# Minibinder design against a Marinimicrobia flavin reductase like protein

The target is a flavin reductase like domain-containing protein from a Marinimicrobia bacterium.

Target sequence: MNLAHKKTILRKIPNGLFITTAKAGKEATGAVISFVTQISIDPSYMAISIRKNSSFYTVAEKSEYLAIHLPSKEQQSMVASFFKIKDKSKNSINGYNFKWSEIGNPLLDDIPMILEVKIIEIIDKGDHPIFICEVINTILRQDLNMLTMANTTWHYGG

Starting binder sequence: GEDEDEEAEKEAMIEEDEMRYKFLINYFPENGIAPEYFEELYKKAMEKNDAKALEELIDSMVEALLEHRAKKKQ

A model of the two together, with the target as the first chain:
Amino acid sequence: MNLAHKKTILRKIPNGLFITTAKAGKEATGAVISFVTQISIDPSYMAISIRKNSSFYTVAEKSEYLAIHLPSKEQQSMVASFFKIKDKSKNSINGYNFKWSEIGNPLLDDIPMILEVKIIEIIDKGDHPIFICEVINTILRQDLNMLTMANTTWHYGG
Amino acid sequence: GEDEDEEAEKEAMIEEDEMRYKFLINYFPENGIAPEYFEELYKKAMEKNDAKALEELIDSMVEALLEHRAKKKQ
Repeated sequence: MNLAHKKTILRKIPNGLFITTAKAGKEATGAVISFVTQISIDPSYMAISIRKNSSFYTVAEKSEYLAIHLPSKEQQSMVASFFKIKDKSKNSINGYNFKWSEIGNPLLDDIPMILEVKIIEIIDKGDHPIFICEVINTILRQDLNMLTMANTTWHYGG
Repeated sequence: GEDEDEEAEKEAMIEEDEMRYKFLINYFPENGIAPEYFEELYKKAMEKNDAKALEELIDSMVEALLEHRAKKKQ
């Protein structure tokens, strides 16, 4: 197999740039996740693949719920800042305010579109195990075009 | 662990952090943060294939963005 062609072709598959948050004990945490897609319409299922051995994976594999945040095209700097979690308070991550949802997810105030999901199965294969999740709630603050990898110079995967 | 497993993990970490750097550095001029210091650190880390130096660089770049944002809000 030509490895350069493999990397080129796989990186053509469009991906969003998502901030996914979770409750870790009494604290909120999050990570930038790009391997996110809908895999069923009814029920509404998502597949979310999270890098094994990441700090976020350690939280997510023990979680019941996650919140998938869809940032707008204008929020690239916010997304970039979530490559690392540098600061947490009762109501902020990296200085970005959040509120706890009814089911206990941290919901970032500044993100226009959020899906709350319930983890129903984890398929531990490859270097990014697959979290099969059911959409259980939606937050629509503004109907905007989300940030995608094509909007940036960032590449991941391939 | 085996040296091959450790080297493979190191290369995966370097590739991930290289991509994070390329994303982060684009937002430094727009935020009034001179990129030259971080660009030099990146170059040195990549030349040495130094996964720890890259990780520390990403941490520092994120901290710089957050500190700059905090000052603007004051």

Every structure here is a computed model, and every binding outcome is a prediction rather than a measurement.

## 1. Met13 and Arg20

The binder's first helix takes alanine in place of Met13, which has no stable target contact, and glutamine in place of Arg20, which lies against target Phe83 near Lys84. Predicted binding is improved, and this design becomes the baseline. Gln20 keeps the Phe83 contact, while Ala13 grazes target Arg51. Removing a positive charge beside Lys84 plausibly helps, though neither mutation is tested alone.

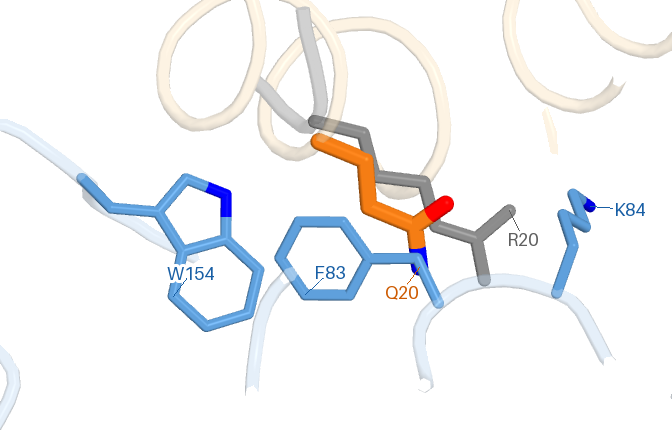
Glutamine in place of binder Arg20 near target Phe83, Lys84 and Trp154, with the old side chain gray, the new one orange and target residues blue. Only one of the repeated predictions is pictured each time, with dashes for its possible hydrogen bonds; the text follows the consensus of the predictions, so the two can differ.

## 2. Glu16 and Phe23

Tyrosine goes in place of Glu16, which forms a salt bridge with target Arg51 and touches Tyr156. Tryptophan goes in place of Phe23, which sits among target Leu17, Gln76, Ala80, Phe83 and Trp154. The predicted effect is strongly negative. Trp23 reaches more residues, but Tyr16 loses Arg51. The missing charge pair or the bulkier ring may be responsible.

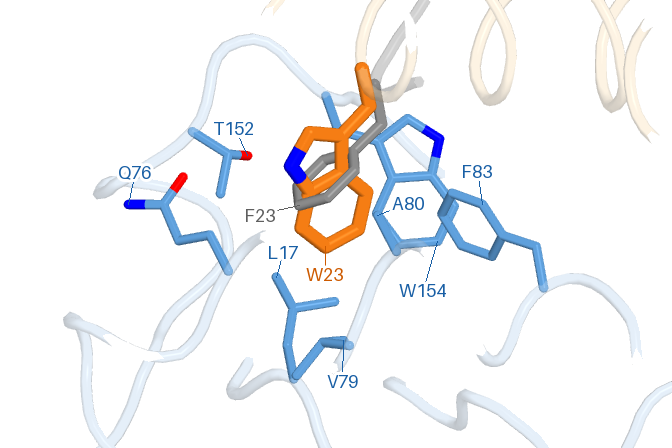
Tryptophan in place of binder Phe23, amid target Leu17, Gln76, Ala80, Phe83 and Trp154.

## 3. Asp17 and Val62

This design has tryptophan in place of Asp17 and, on the third helix, leucine in place of Val62. Both original residues contact target Lys84, Asp17 through a salt bridge. Predicted binding is greatly reduced. No reliable bound arrangement emerges, so crowding near Lys84 is only a guess.

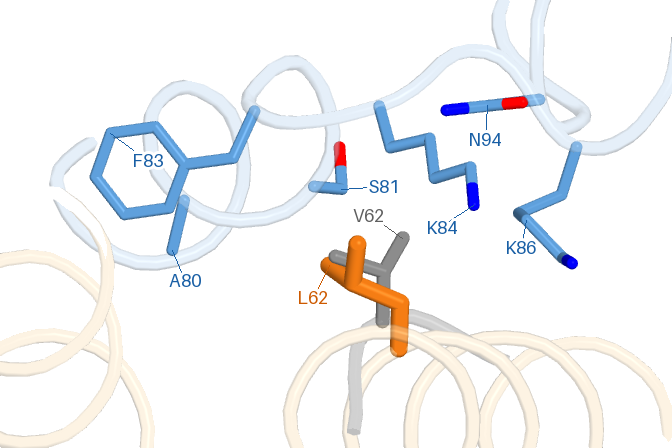
Leucine in place of binder Val62, near target Ser81, Lys84 and Lys86.

## 4. Glu9 and Lys22

Leucine comes in place of Glu9, a hydrogen-bond partner of target Asn53, and histidine in place of Lys22, which makes no lasting contact. The predicted effect is positive, and both mutations enter the baseline. Leu9 rests against target Lys52 and Asp127, and His22 against Trp154. Either could help by burying more surface.

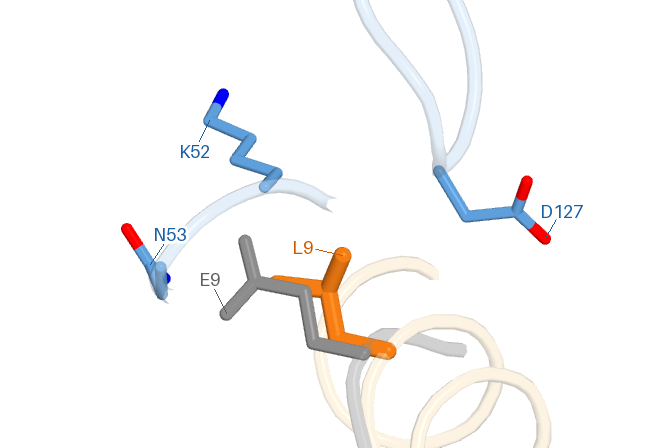
Leucine in place of binder Glu9, beside target Lys52, Asn53 and Asp127.

## 5. Met19 and Asn26

Binder Met19 touches target Met149, Trp154 and Tyr156, while binder Asn26 hydrogen-bonds to Thr153. With leucine in place of Met19 and tyrosine in place of Asn26, predicted binding is reduced. Leu19 meets only target His155 and Tyr156, and Tyr26 finds no consistent partner. Leucine's shorter reach and the lost hydrogen bond are both plausible costs.

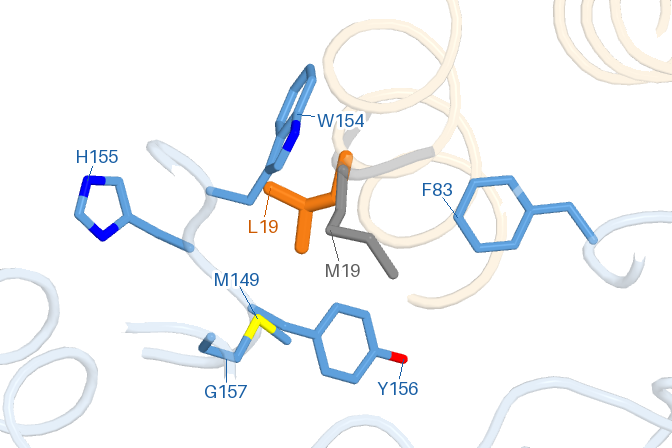
Leucine in place of binder Met19, near target Met149, Trp154, His155 and Tyr156.

## 6. Glu16 and Glu18

Here tyrosine in place of Glu16, the partner of target Arg51 and Tyr156, accompanies isoleucine in place of Glu18, which leans on target Trp154. The predicted effect is sharply negative. Ile18 retains Trp154, and Tyr16 touches both old partners and hydrogen-bonds to the target's Val32 backbone. Neutral tyrosine cannot form the salt bridge, however, a likely weakness shared with design 2.

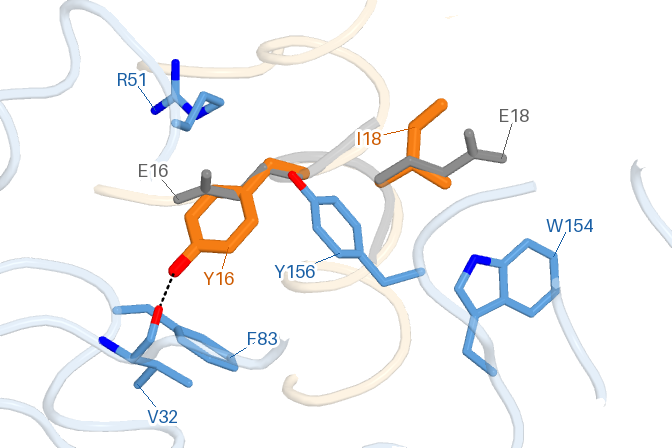
Tyrosine and isoleucine in place of binder Glu16 and Glu18, with target Val32, Arg51, Trp154 and Tyr156.

## 7. Glu16 and Asp59

The mutations are aspartate in place of Glu16 and glutamate in place of Asp59, residues that pair with target Arg51 and Lys86 respectively. Predicted binding is reduced. Both salt bridges survive, although binder Met19 loses target Met149 and binder Glu63 loses Lys86. Side-chain length may therefore matter alongside charge.

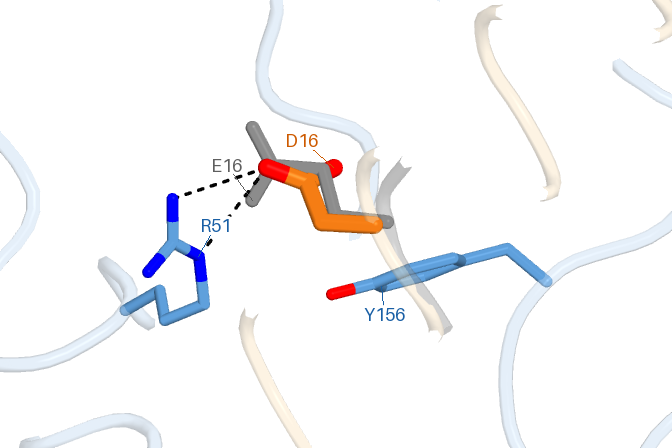
Aspartate in place of binder Glu16, next to target Arg51 and Tyr156.

## 8. Asp17 and Glu63

Histidine stands in place of Asp17, now only brushing target Lys84, and aspartate in place of Glu63, which touches target Lys86. Predicted binding is essentially unchanged, and the baseline stays. His17 hydrogen-bonds to Lys84 and Asp63 forms a salt bridge with Lys86. Such bonds to flexible lysines may add little because water competes for them.

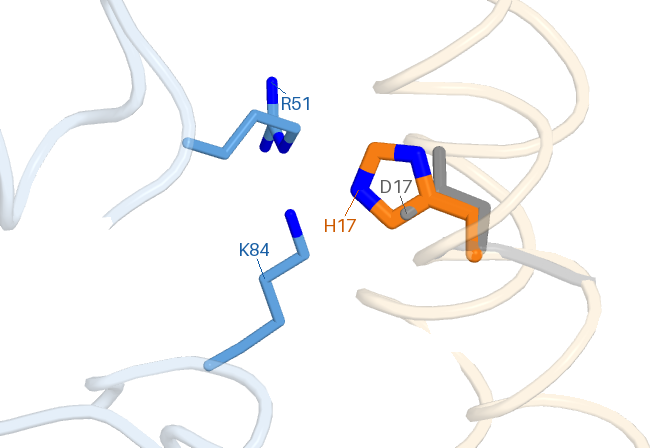
Histidine in place of binder Asp17, with target Arg51 and Lys84.

## 9. Gln20 and Asn26

Valine goes in place of Gln20, which lies on target Phe83, and leucine in place of Asn26, which bonds to target Thr153. The result is a large reduction in predicted binding. Val20 keeps Phe83, but Leu26 merely skims Thr153 and Trp154, and binder Leu9 and Ala12 lose contacts. As in design 5, the missing hydrogen bond may matter, as may valine's weak helix-forming tendency.

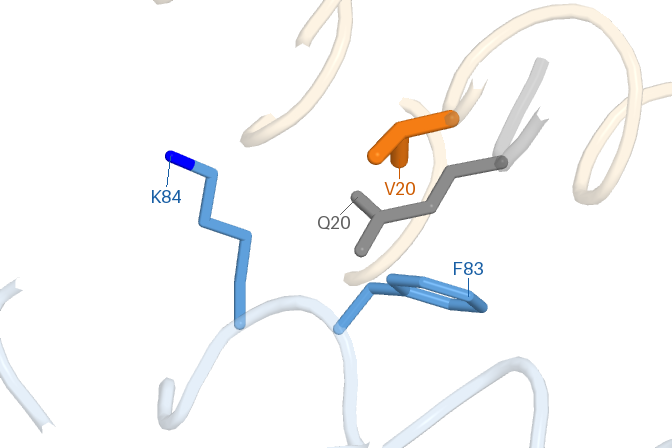
Valine in place of binder Gln20, near target Phe83 and Lys84.

## 10. Tyr27 and Leu65

This design puts phenylalanine in place of Tyr27, which hydrogen-bonds to target Gln76, and glutamate in place of Leu65, which contacts target Ala80. The predicted effect is negative. Phe27 still touches Gln76 but lacks the bonding hydroxyl, while Glu65 trades Ala80 for a hydrogen bond to target Ser77. That bond apparently fails to offset the losses.

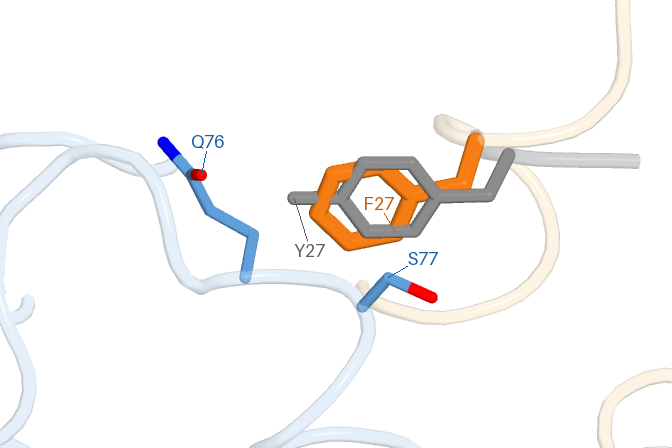
Phenylalanine in place of binder Tyr27, beside target Gln76 and Ser77.

## 11. Glu18 and Leu66

Aspartate comes in place of Glu18, which meets target Trp154, and phenylalanine in place of Leu66, which nestles against target Ser81, Lys86 and Asn94. Predicted binding is much reduced. Asp18 hardly reaches Trp154, and Phe66 contacts target Asp87 and Asn94. Binder Asp59 and Leu65 also lose contacts, suggesting that the ring disturbs the third helix's fit.

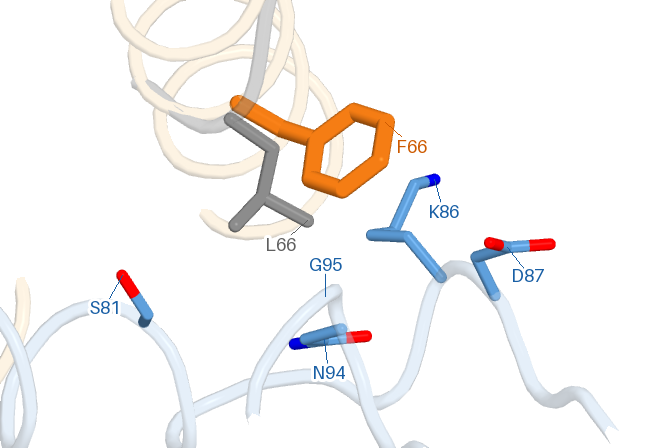
Phenylalanine in place of binder Leu66, among target Ser81, Lys86, Asp87 and Asn94.

## 12. Phe23 and Val62

Tyrosine in place of Phe23, whose target neighbors include Leu17, Val79, Ala80 and Phe83, is combined with lysine in place of Val62, which rests on target Lys84. The predicted effect is strongly negative, and the binder's placement becomes uncertain. A hydroxyl in a largely nonpolar pocket, or a positive charge beside Lys84, could be the cause.

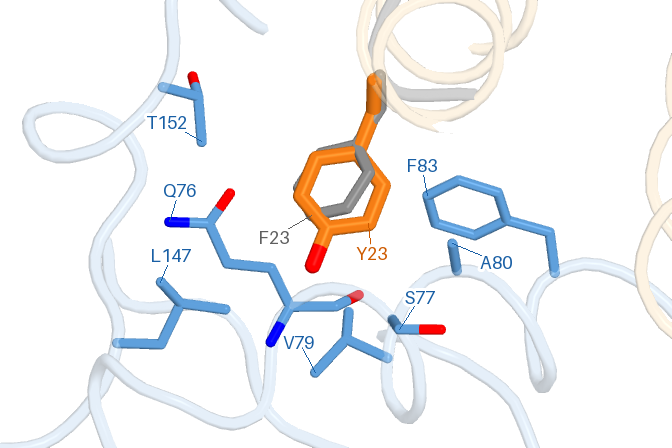
Tyrosine in place of binder Phe23, overlaid on the earlier design's pose near target Gln76, Val79, Ala80 and Phe83.

## 13. Ala13 and Val62

The binder receives phenylalanine in place of Ala13, which grazes target Arg51, and histidine in place of Val62, which contacts target Lys84. Predicted binding is severely reduced, again without a dependable model of the complex. All three Val62 replacements are larger than valine, hinting at limited room, though each comes with a second mutation.

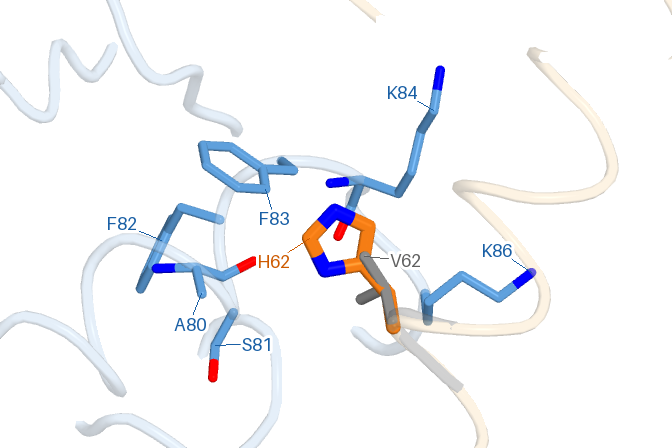
Histidine in place of binder Val62, overlaid on the earlier design's pose near target Ser81, Lys84 and Lys86.

## 14. Gln20 and Phe23

Methionine goes in place of Gln20, which touches target Phe83, and histidine in place of Phe23, which fills the pocket beside it. The predicted effect is negative. Met20 keeps Phe83. His23 hydrogen-bonds to target Thr152 but gives up Leu17, Gln76, Val79 and Ala80. Together with the tryptophan and tyrosine designs, this suggests the pocket prefers phenylalanine's size and nonpolar ring.

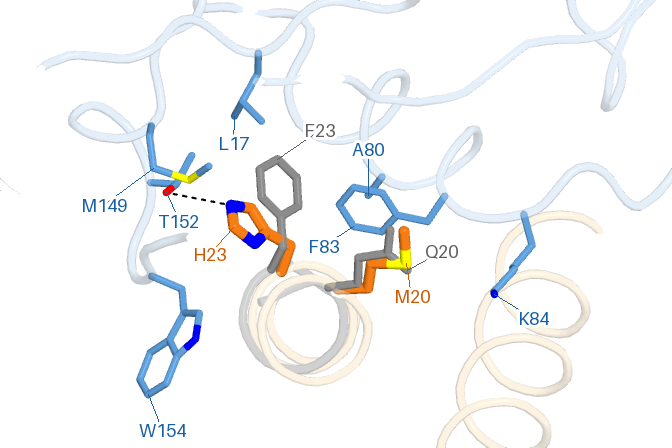
Histidine and methionine in place of binder Phe23 and Gln20, with target Leu17, Ala80, Phe83 and Thr152.

## 15. Asp5 and Met19

This design has glutamate in place of Asp5, which lacks a steady partner, and phenylalanine in place of Met19, which touches target Met149, Trp154 and Tyr156. Predicted binding is improved, making this the baseline. Glu5 forms a salt bridge with target Lys52, and Phe19 adds Leu17 and Phe83 to methionine's contacts. The ring probably fills this hydrophobic patch better than methionine or leucine, but the new salt bridge may share the credit.

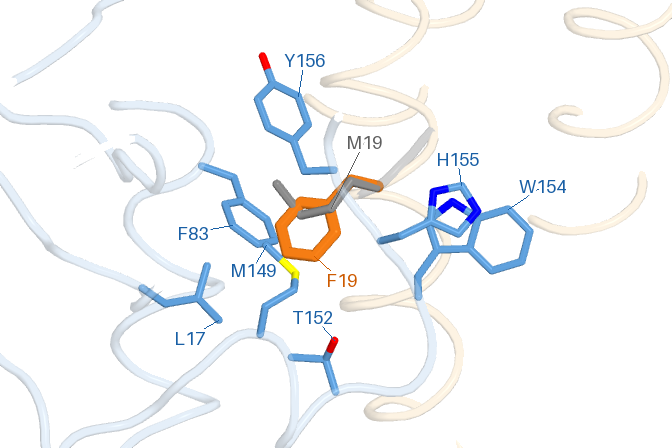
Phenylalanine in place of binder Met19, among target Leu17, Phe83, Met149, Trp154 and Tyr156.

## 16. Ala8 and Glu55

Serine comes in place of Ala8 and aspartate in place of Glu55, residues that lightly touch target Asp127 and Lys84 respectively. Predicted binding is about the same, so neither mutation is kept. Ser8 remains marginal, and Asp55 pairs with Lys84. As in design 8, an extra bond to that lysine seems to add little.

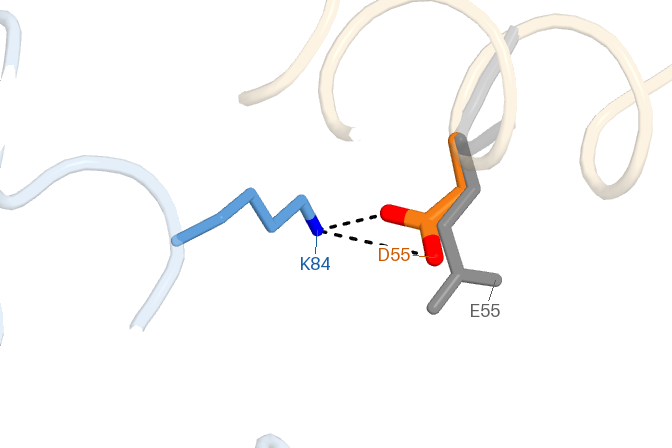
Aspartate in place of binder Glu55, beside target Lys84.

## What the target wants from a binder

The best is design 15, which carries Glu5, Leu9, Ala13, Phe19, Gln20 and His22. Its modeled interface is confident, and its predicted binding is greatly improved over the start.

Final binder sequence: GEDEEEEALKEAAIEEDEFQYHFLINYFPENGIAPEYFEELYKKAMEKNDAKALEELIDSMVEALLEHRAKKKQ

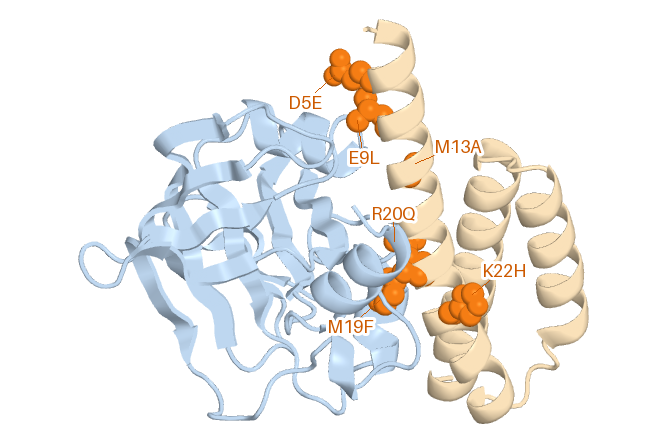
The final complex, with the target pale blue, the binder pale orange and side chains that differ from the start as orange spheres.

Because mutations come in pairs, each positional preference is an inference. The predictions favor phenylalanines at binder positions 19 and 23, covering the target's hydrophobic surface around Leu17, Val79, Ala80, Phe83 and Met149. Nearby, they favor neutral Gln20 on target Phe83, and Glu18 and His22 against target Trp154.

Around this core, the favored binder pairs Glu16 with target Arg51 and Glu5 with Lys52, sets Leu9 against Lys52 and Asp127, and hydrogen-bonds Asn26 to Thr153. It also keeps Tyr27 and a small residue at 13. Its third helix holds compact Val62 against target Lys84, Asp59 paired with Lys86, and leucines at 65 and 66.

The predictions argue against enlarging binder position 62, using other rings at 23 or 66, shortening or neutralizing Glu16, and giving up the Asn26 hydrogen bond. Extra polar bonds to target Lys84 and Lys86 bring no clear predicted gain.